Mutating an antibody Fv against an archaeal thioredoxin family protein

The target, an archaeal thioredoxin family protein or one domain of it, had the sequence: MTKPKVTVFTMPQCPKCPAAKELVKQVGESLDIDIEEVDIKEDMVKGLQFGVASTPSVAVNEKLISRGEVPDREELIAQIKRAIG

The starting antibody Fv was: VH: EVQLVESGGGLVKPGGSLKLSCAASGFNFSESPMSWVRQSPEKRLEWVATIWLSFNVEYYPDSVKGRFTISRDNAKNTLYLQMSSLRSDDTAIYYCTRLEPLRGAFTYWGQGTILTVSS VL: DIVVTQSPKFMSTSAGDRVSITCKARQDIGNNVNWYQQKPGQSPKLLIYRAKNRETGVPDRFTGSGSGTDFTLTISSVQSEDVADYFCQQLSKSLLTFGAGTKLELK

The site comprised a helical stretch (M44, V45 and G47 to F50), its flanking loops (I40 to D43 and G51 to T55) and the nearby M11. Initially, heavy CDR-H2 lay across M11, I40, M44 and A53, heavy CDR-H3 met L48 and G51, and the light chain hydrogen bonded around M44 and Q49. Antibody residues are labelled heavy or light, unlabelled residues belong to the target, and numbering is sequential along each chain. All structures were modelled, so every effect on binding is a prediction, not a measurement. Each step was compared with the parent sequence, the best design at that point, and only improvements were carried forward.

The first step, heavy L102Y, left predicted binding about the same. The leucine, in CDR-H3, had rested against G51, whereas the tyrosine only grazed L48. The original contact therefore seemed to contribute little.

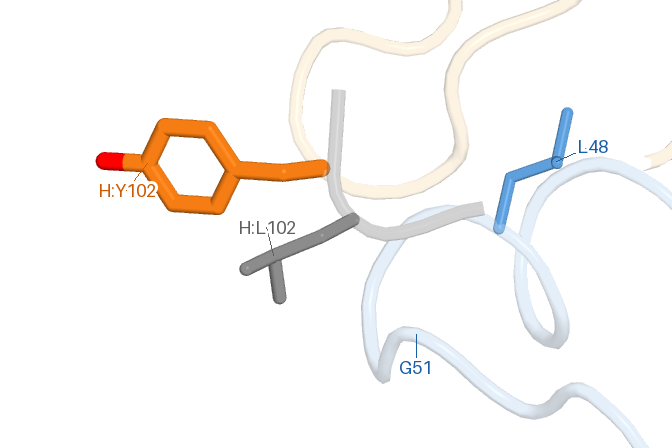
Heavy L102Y with target L48 and G51, showing the old side chain in gray, the new one in orange and target residues in blue. These views use one predicted model apiece and draw its polar contacts as dashes; a bond that most other predictions lack is treated as absent in the text.

Heavy L102R was next paired with light S94R, and the modelled interface neither improved nor deteriorated. Heavy R102 found no steady partner. In CDR-L3, light R94 exchanged the serine's hydrogen bonds to the backbone of K41, E42 and M44 for a salt bridge with E42, possibly an even trade.

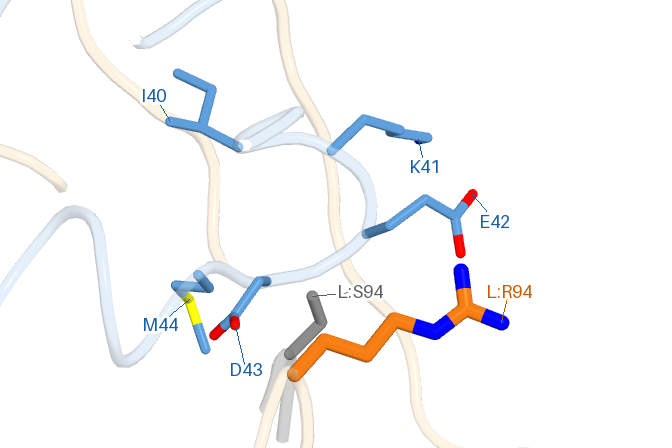
Light S94R beside target residues I40 to M44.

Heavy Y59K, in CDR-H2, was predicted to weaken binding greatly. The tyrosine had hydrogen bonded to the I40 backbone while lying against K41 and M44; with lysine, the antibody could not be placed reliably. A flexible, charged chain probably could not replace a ring that both covers nonpolar surface and positions a hydroxyl group, particularly beside the positive K41.

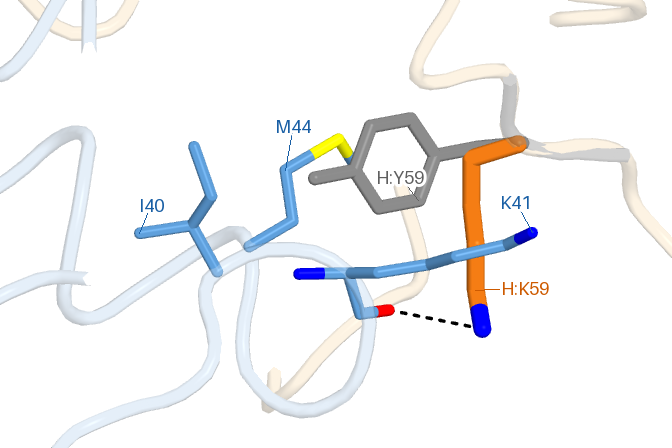
Heavy Y59K with target I40, K41 and M44.

With heavy V57L, in the same loop, predicted binding was stronger. Valine had touched only M11, but leucine also reached I40 and K41, suggesting that its extra carbon helped to span the two target loops. Elsewhere, heavy W52 gained packing with G47 and light K93 with D43, while heavy L53 left S54 and heavy P101 drew back from G51. This variant became the parent sequence.

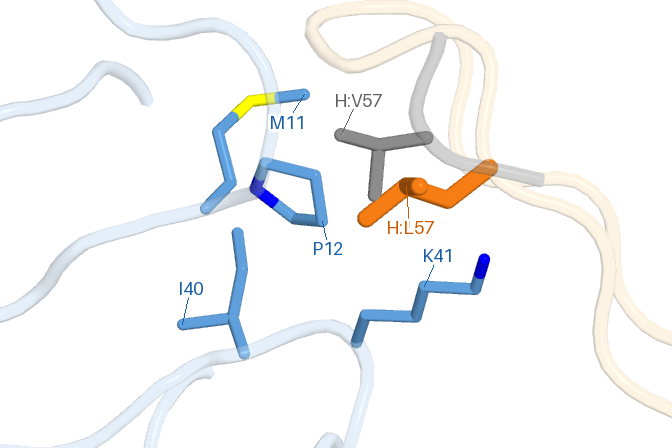
Heavy V57L among target M11, P12, I40 and K41.

Combining heavy L57P with light K93N made the modelled interface deteriorate sharply. Proline retained M11 and I40 but lost K41, and heavy F55 lost M11. The asparagine, in CDR-L3, preserved the backbone hydrogen bonds to M44 and V45 but gave up the lysine's packing and salt bridge with D43. Either the constraint proline places on a loop or the missing charge could have been responsible.

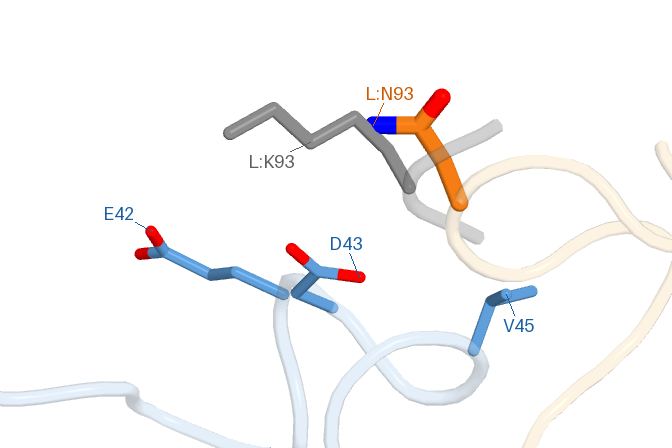
Light K93N near target E42, D43 and V45.

Heavy L57I made no appreciable difference to predicted binding. Isoleucine met M11, I40 and K41 just as leucine had, so the branch point apparently mattered little in an aliphatic side chain of this size. Leucine was retained.

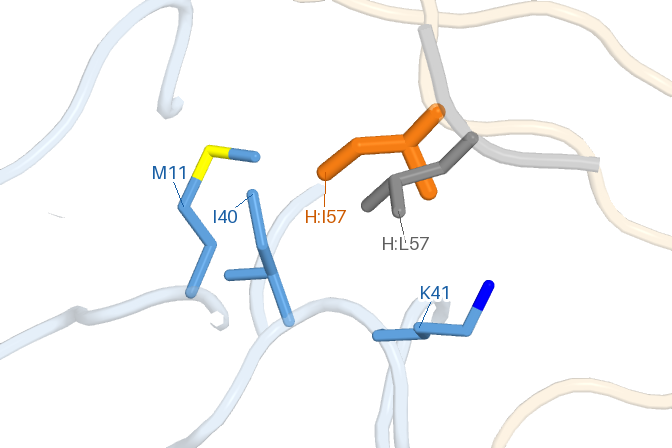
Heavy L57I with target M11, I40 and K41.

Light L91I and light S94L, introduced together in CDR-L3, gave weaker predicted binding. Light residue 91 traded packing against V45 for a backbone hydrogen bond to Q49, and light L94 lay against M44 and V45 without the serine's hydrogen bonds. Light N32 also lost its bond to Q49, and light K93 its hold on D43. The new contacts seemingly did not repay the disrupted polar network, although neither mutation was tested alone.

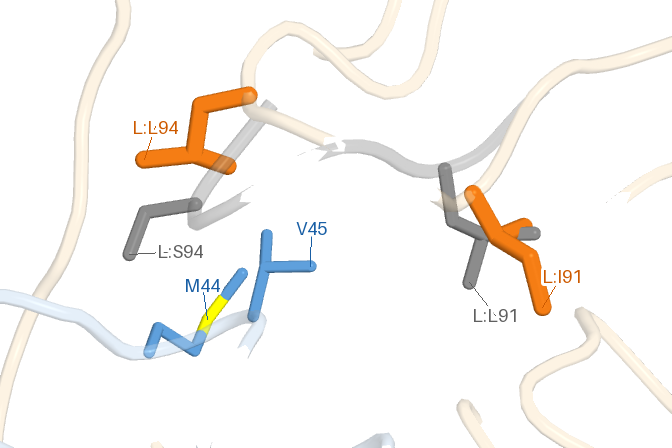
Light S94L and light L91I with target M44 and V45, the old binder laid onto the new pose.

After heavy L102P, predicted binding was essentially unchanged. In this parent sequence the leucine only brushed L48 and G51, and proline settled against Q49 instead, with no evident benefit.

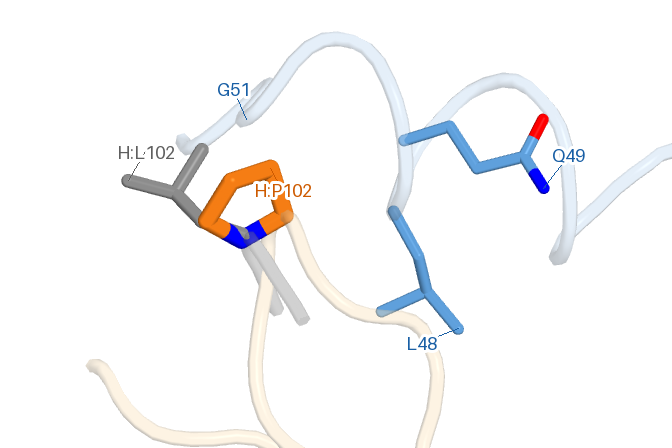
Heavy L102P beside target L48, Q49 and G51.

Heavy T50I, in CDR-H2, caused the modelled interface to deteriorate. Both residues contacted M44, but light K93 lost its packing and salt bridge with D43. The larger β-branched side chain may have disturbed the way this target segment sat against the light chain.

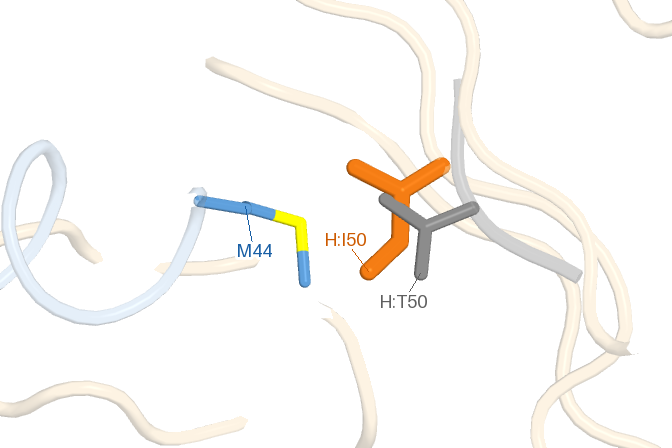
Heavy T50I next to target M44.

The next step joined heavy P33V, in CDR-H1, with heavy L102Y, and the modelled interface improved. The contacts did not explain why: valine skimmed L48 as proline had, and tyrosine made no steady contact where leucine had brushed L48 and G51. Heavy L102Y had been neutral in the starting design, but heavy P33V was not tested alone, so the gain could be assigned only to the pair. Both entered the parent sequence.

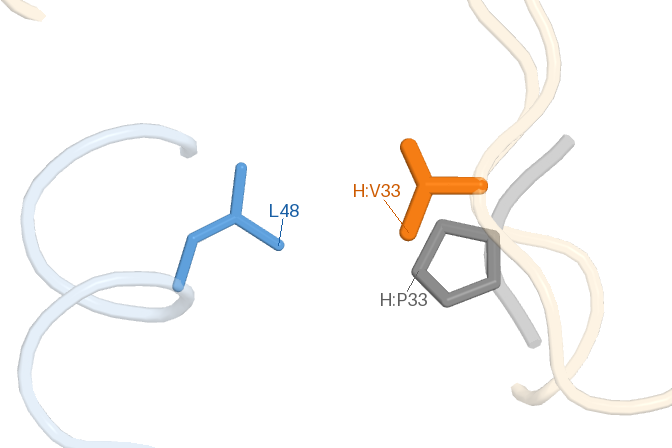
Heavy P33V near target L48.

When heavy Y59E was combined with light S92L, predicted binding was far weaker. No dependable pose emerged. Light S92, in CDR-L3, had been only marginally in touch with V45, whereas heavy Y59 had engaged I40, K41 and M44. Given the earlier lysine result, removal of the tyrosine was the likelier cause, though the light mutation may have contributed.

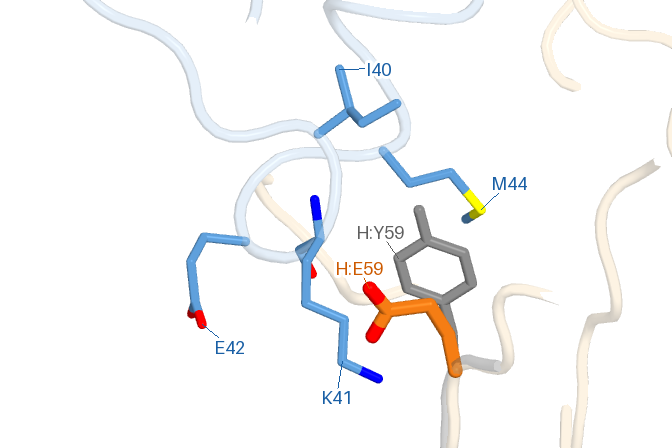
Heavy Y59E with target I40, K41, E42 and M44, the variant laid onto the earlier design's pose.

Heavy L57I, repeated in the new parent sequence, again left predicted binding level. Contacts with M11, I40 and K41 were preserved, supporting the view that the two isomers were interchangeable here.

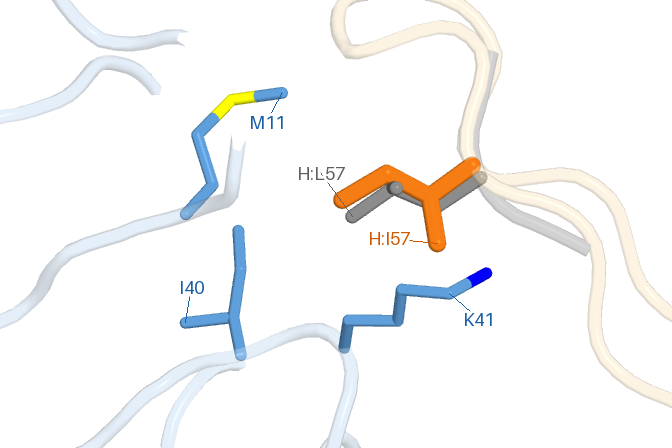
Heavy L57I beside target M11, I40 and K41.

Heavy L57F was predicted to weaken binding substantially. Phenylalanine kept M11 and K41 but lost I40. Although heavy P101 regained G51, heavy W52 parted from G47, and heavy F55 from V52 and A53. The rigid ring was probably too bulky for the space leucine occupied and unsettled its CDR-H2 neighbours.

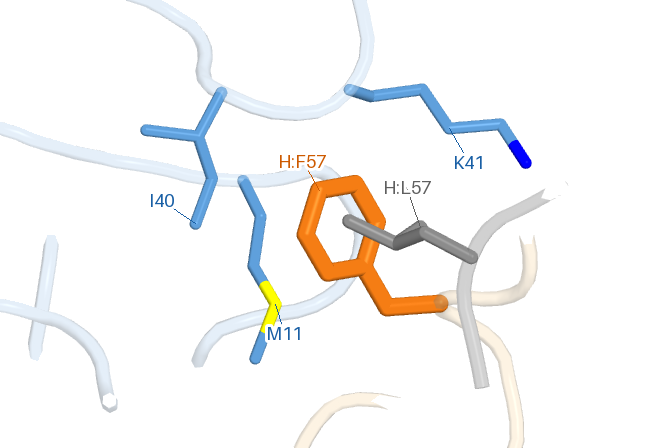
Heavy L57F with target M11, I40 and K41.

With heavy E58R in CDR-H2 and light N32Y in CDR-L1, the modelled interface deteriorated severely. The backbone hydrogen bond from heavy residue 58 to K41 disappeared, while light Y32 lay against Q49 and bonded to its backbone, replacing the asparagine's bond to that residue. The pose shifted, bringing heavy W47 onto M44 but taking heavy W52 off G47 and heavy F55 off I40 and V52. Positive charge near K41, added bulk near Q49, or both may have driven the movement.

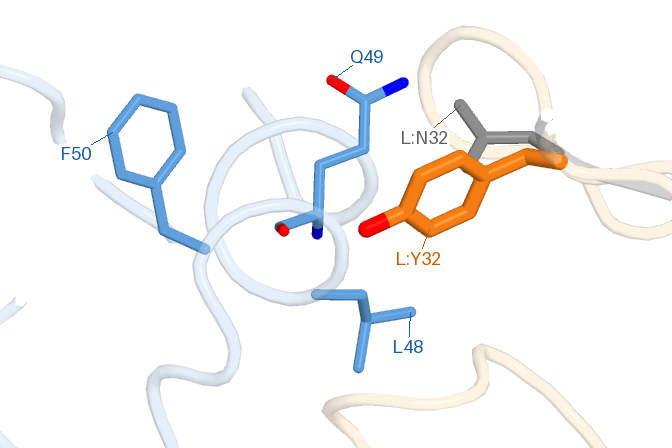
Light N32Y with target L48, Q49 and F50, the old binder laid onto the new pose.

Heavy T50L had little effect on predicted binding. Leucine contacted M44 as threonine did. Since leucine and isoleucine are the same size, the earlier setback with isoleucine perhaps reflected shape more than volume, although the parent sequence had changed in between.

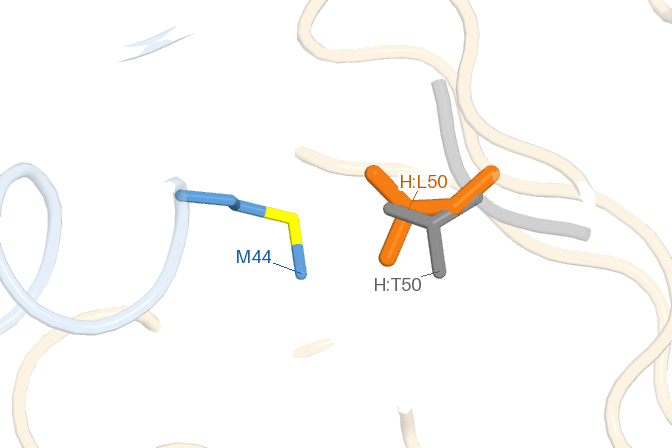
Heavy T50L next to target M44.

Heavy G104V, in CDR-H3, was predicted to strengthen binding. Glycine had made no steady contact, whereas valine nestled against V45, L48 and Q49, apparently filling vacant space along the helix. Heavy P101 loosened from L48, but heavy L99 reached M44, and heavy Y102 now met F50 and formed a backbone-to-backbone hydrogen bond with L48. The mutation was carried forward.

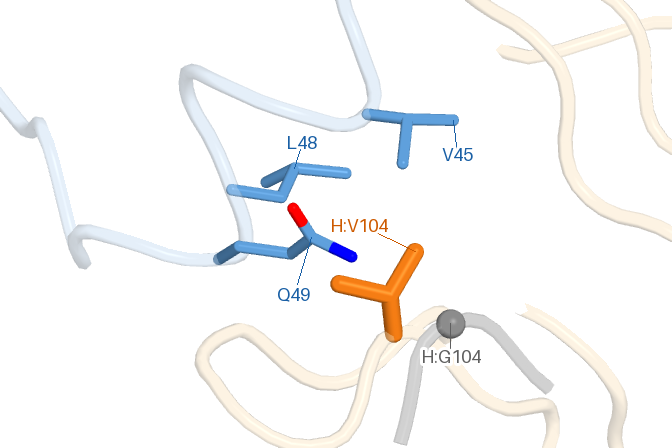
Heavy G104V with target V45, L48 and Q49.

Heavy T50A together with heavy P101V left the modelled interface about as good as before. Even alanine reached M44, and in CDR-H3 valine only skirted L48 and G51, where proline had skirted L48. Neither original side chain appeared essential, and the parent sequence stood.

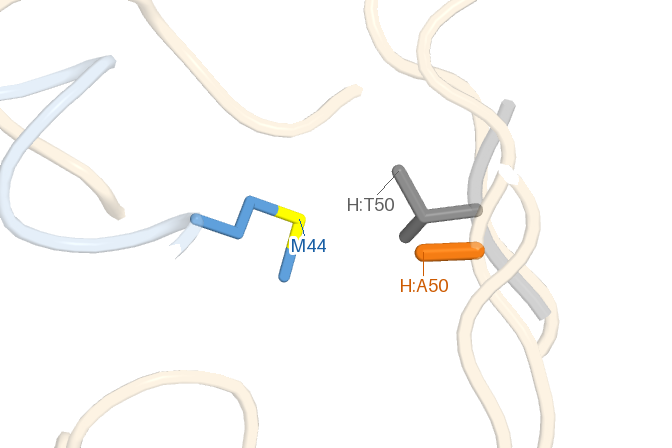
Heavy T50A next to target M44.

For light K93G, predicted binding was much the same. Glycine lost the packing against D43 but kept the hydrogen bonds to M44 and V45, which join backbone to backbone and need no side chain. The salt bridge was already absent from this parent sequence, so the lysine probably had little else to offer.

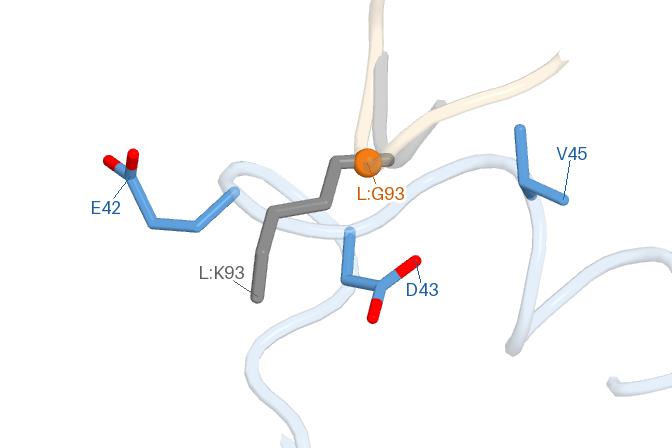
Light K93G near target E42, D43 and V45.

The best design overall carried heavy P33V, V57L, L102Y and G104V with an unaltered light chain. Its interface was modelled with confidence, and its predicted binding was far stronger than at the start. Its sequence was: VH: EVQLVESGGGLVKPGGSLKLSCAASGFNFSESVMSWVRQSPEKRLEWVATIWLSFNLEYYPDSVKGRFTISRDNAKNTLYLQMSSLRSDDTAIYYCTRLEPYRVAFTYWGQGTILTVSS VL: DIVVTQSPKFMSTSAGDRVSITCKARQDIGNNVNWYQQKPGQSPKLLIYRAKNRETGVPDRFTGSGSGTDFTLTISSVQSEDVADYFCQQLSKSLLTFGAGTKLELK

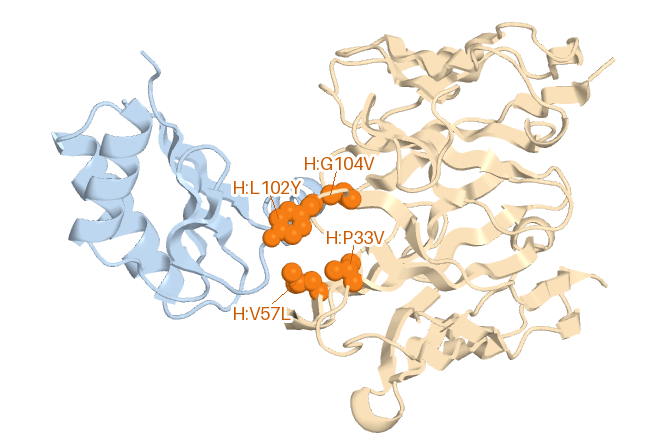
The final complex, with the target pale blue, the binder pale orange and side chains that differ from the start as orange spheres.

Against this target, the predictions favored a nonpolar heavy-chain surface over M11, I40, M44, V45 and L48. The aromatic heavy W52, F55 and Y59 carried much of it, with the tyrosine also bonding to the target backbone. Heavy position 57 was best served by leucine or isoleucine, and heavy position 104 by valine rather than glycine. Heavy V33 and Y102 were favored as a pair, while heavy position 50 accepted threonine, leucine or alanine. Alongside these, light L91 and L96 covered V45 and M44, and light N32, light S94 and the backbone of light residue 93 supplied hydrogen bonds.

The predictions disfavored a charged residue in place of heavy Y59, phenylalanine at heavy 57 and isoleucine at heavy 50. They also argued against heavy L57P with light K93N, light L91I with light S94L, and heavy E58R with light N32Y, although these were judged only as pairs. Modest aliphatic additions that reached uncovered target surface were favored over changes that displaced the CDR-H2 aromatics or broke up the light chain's polar network.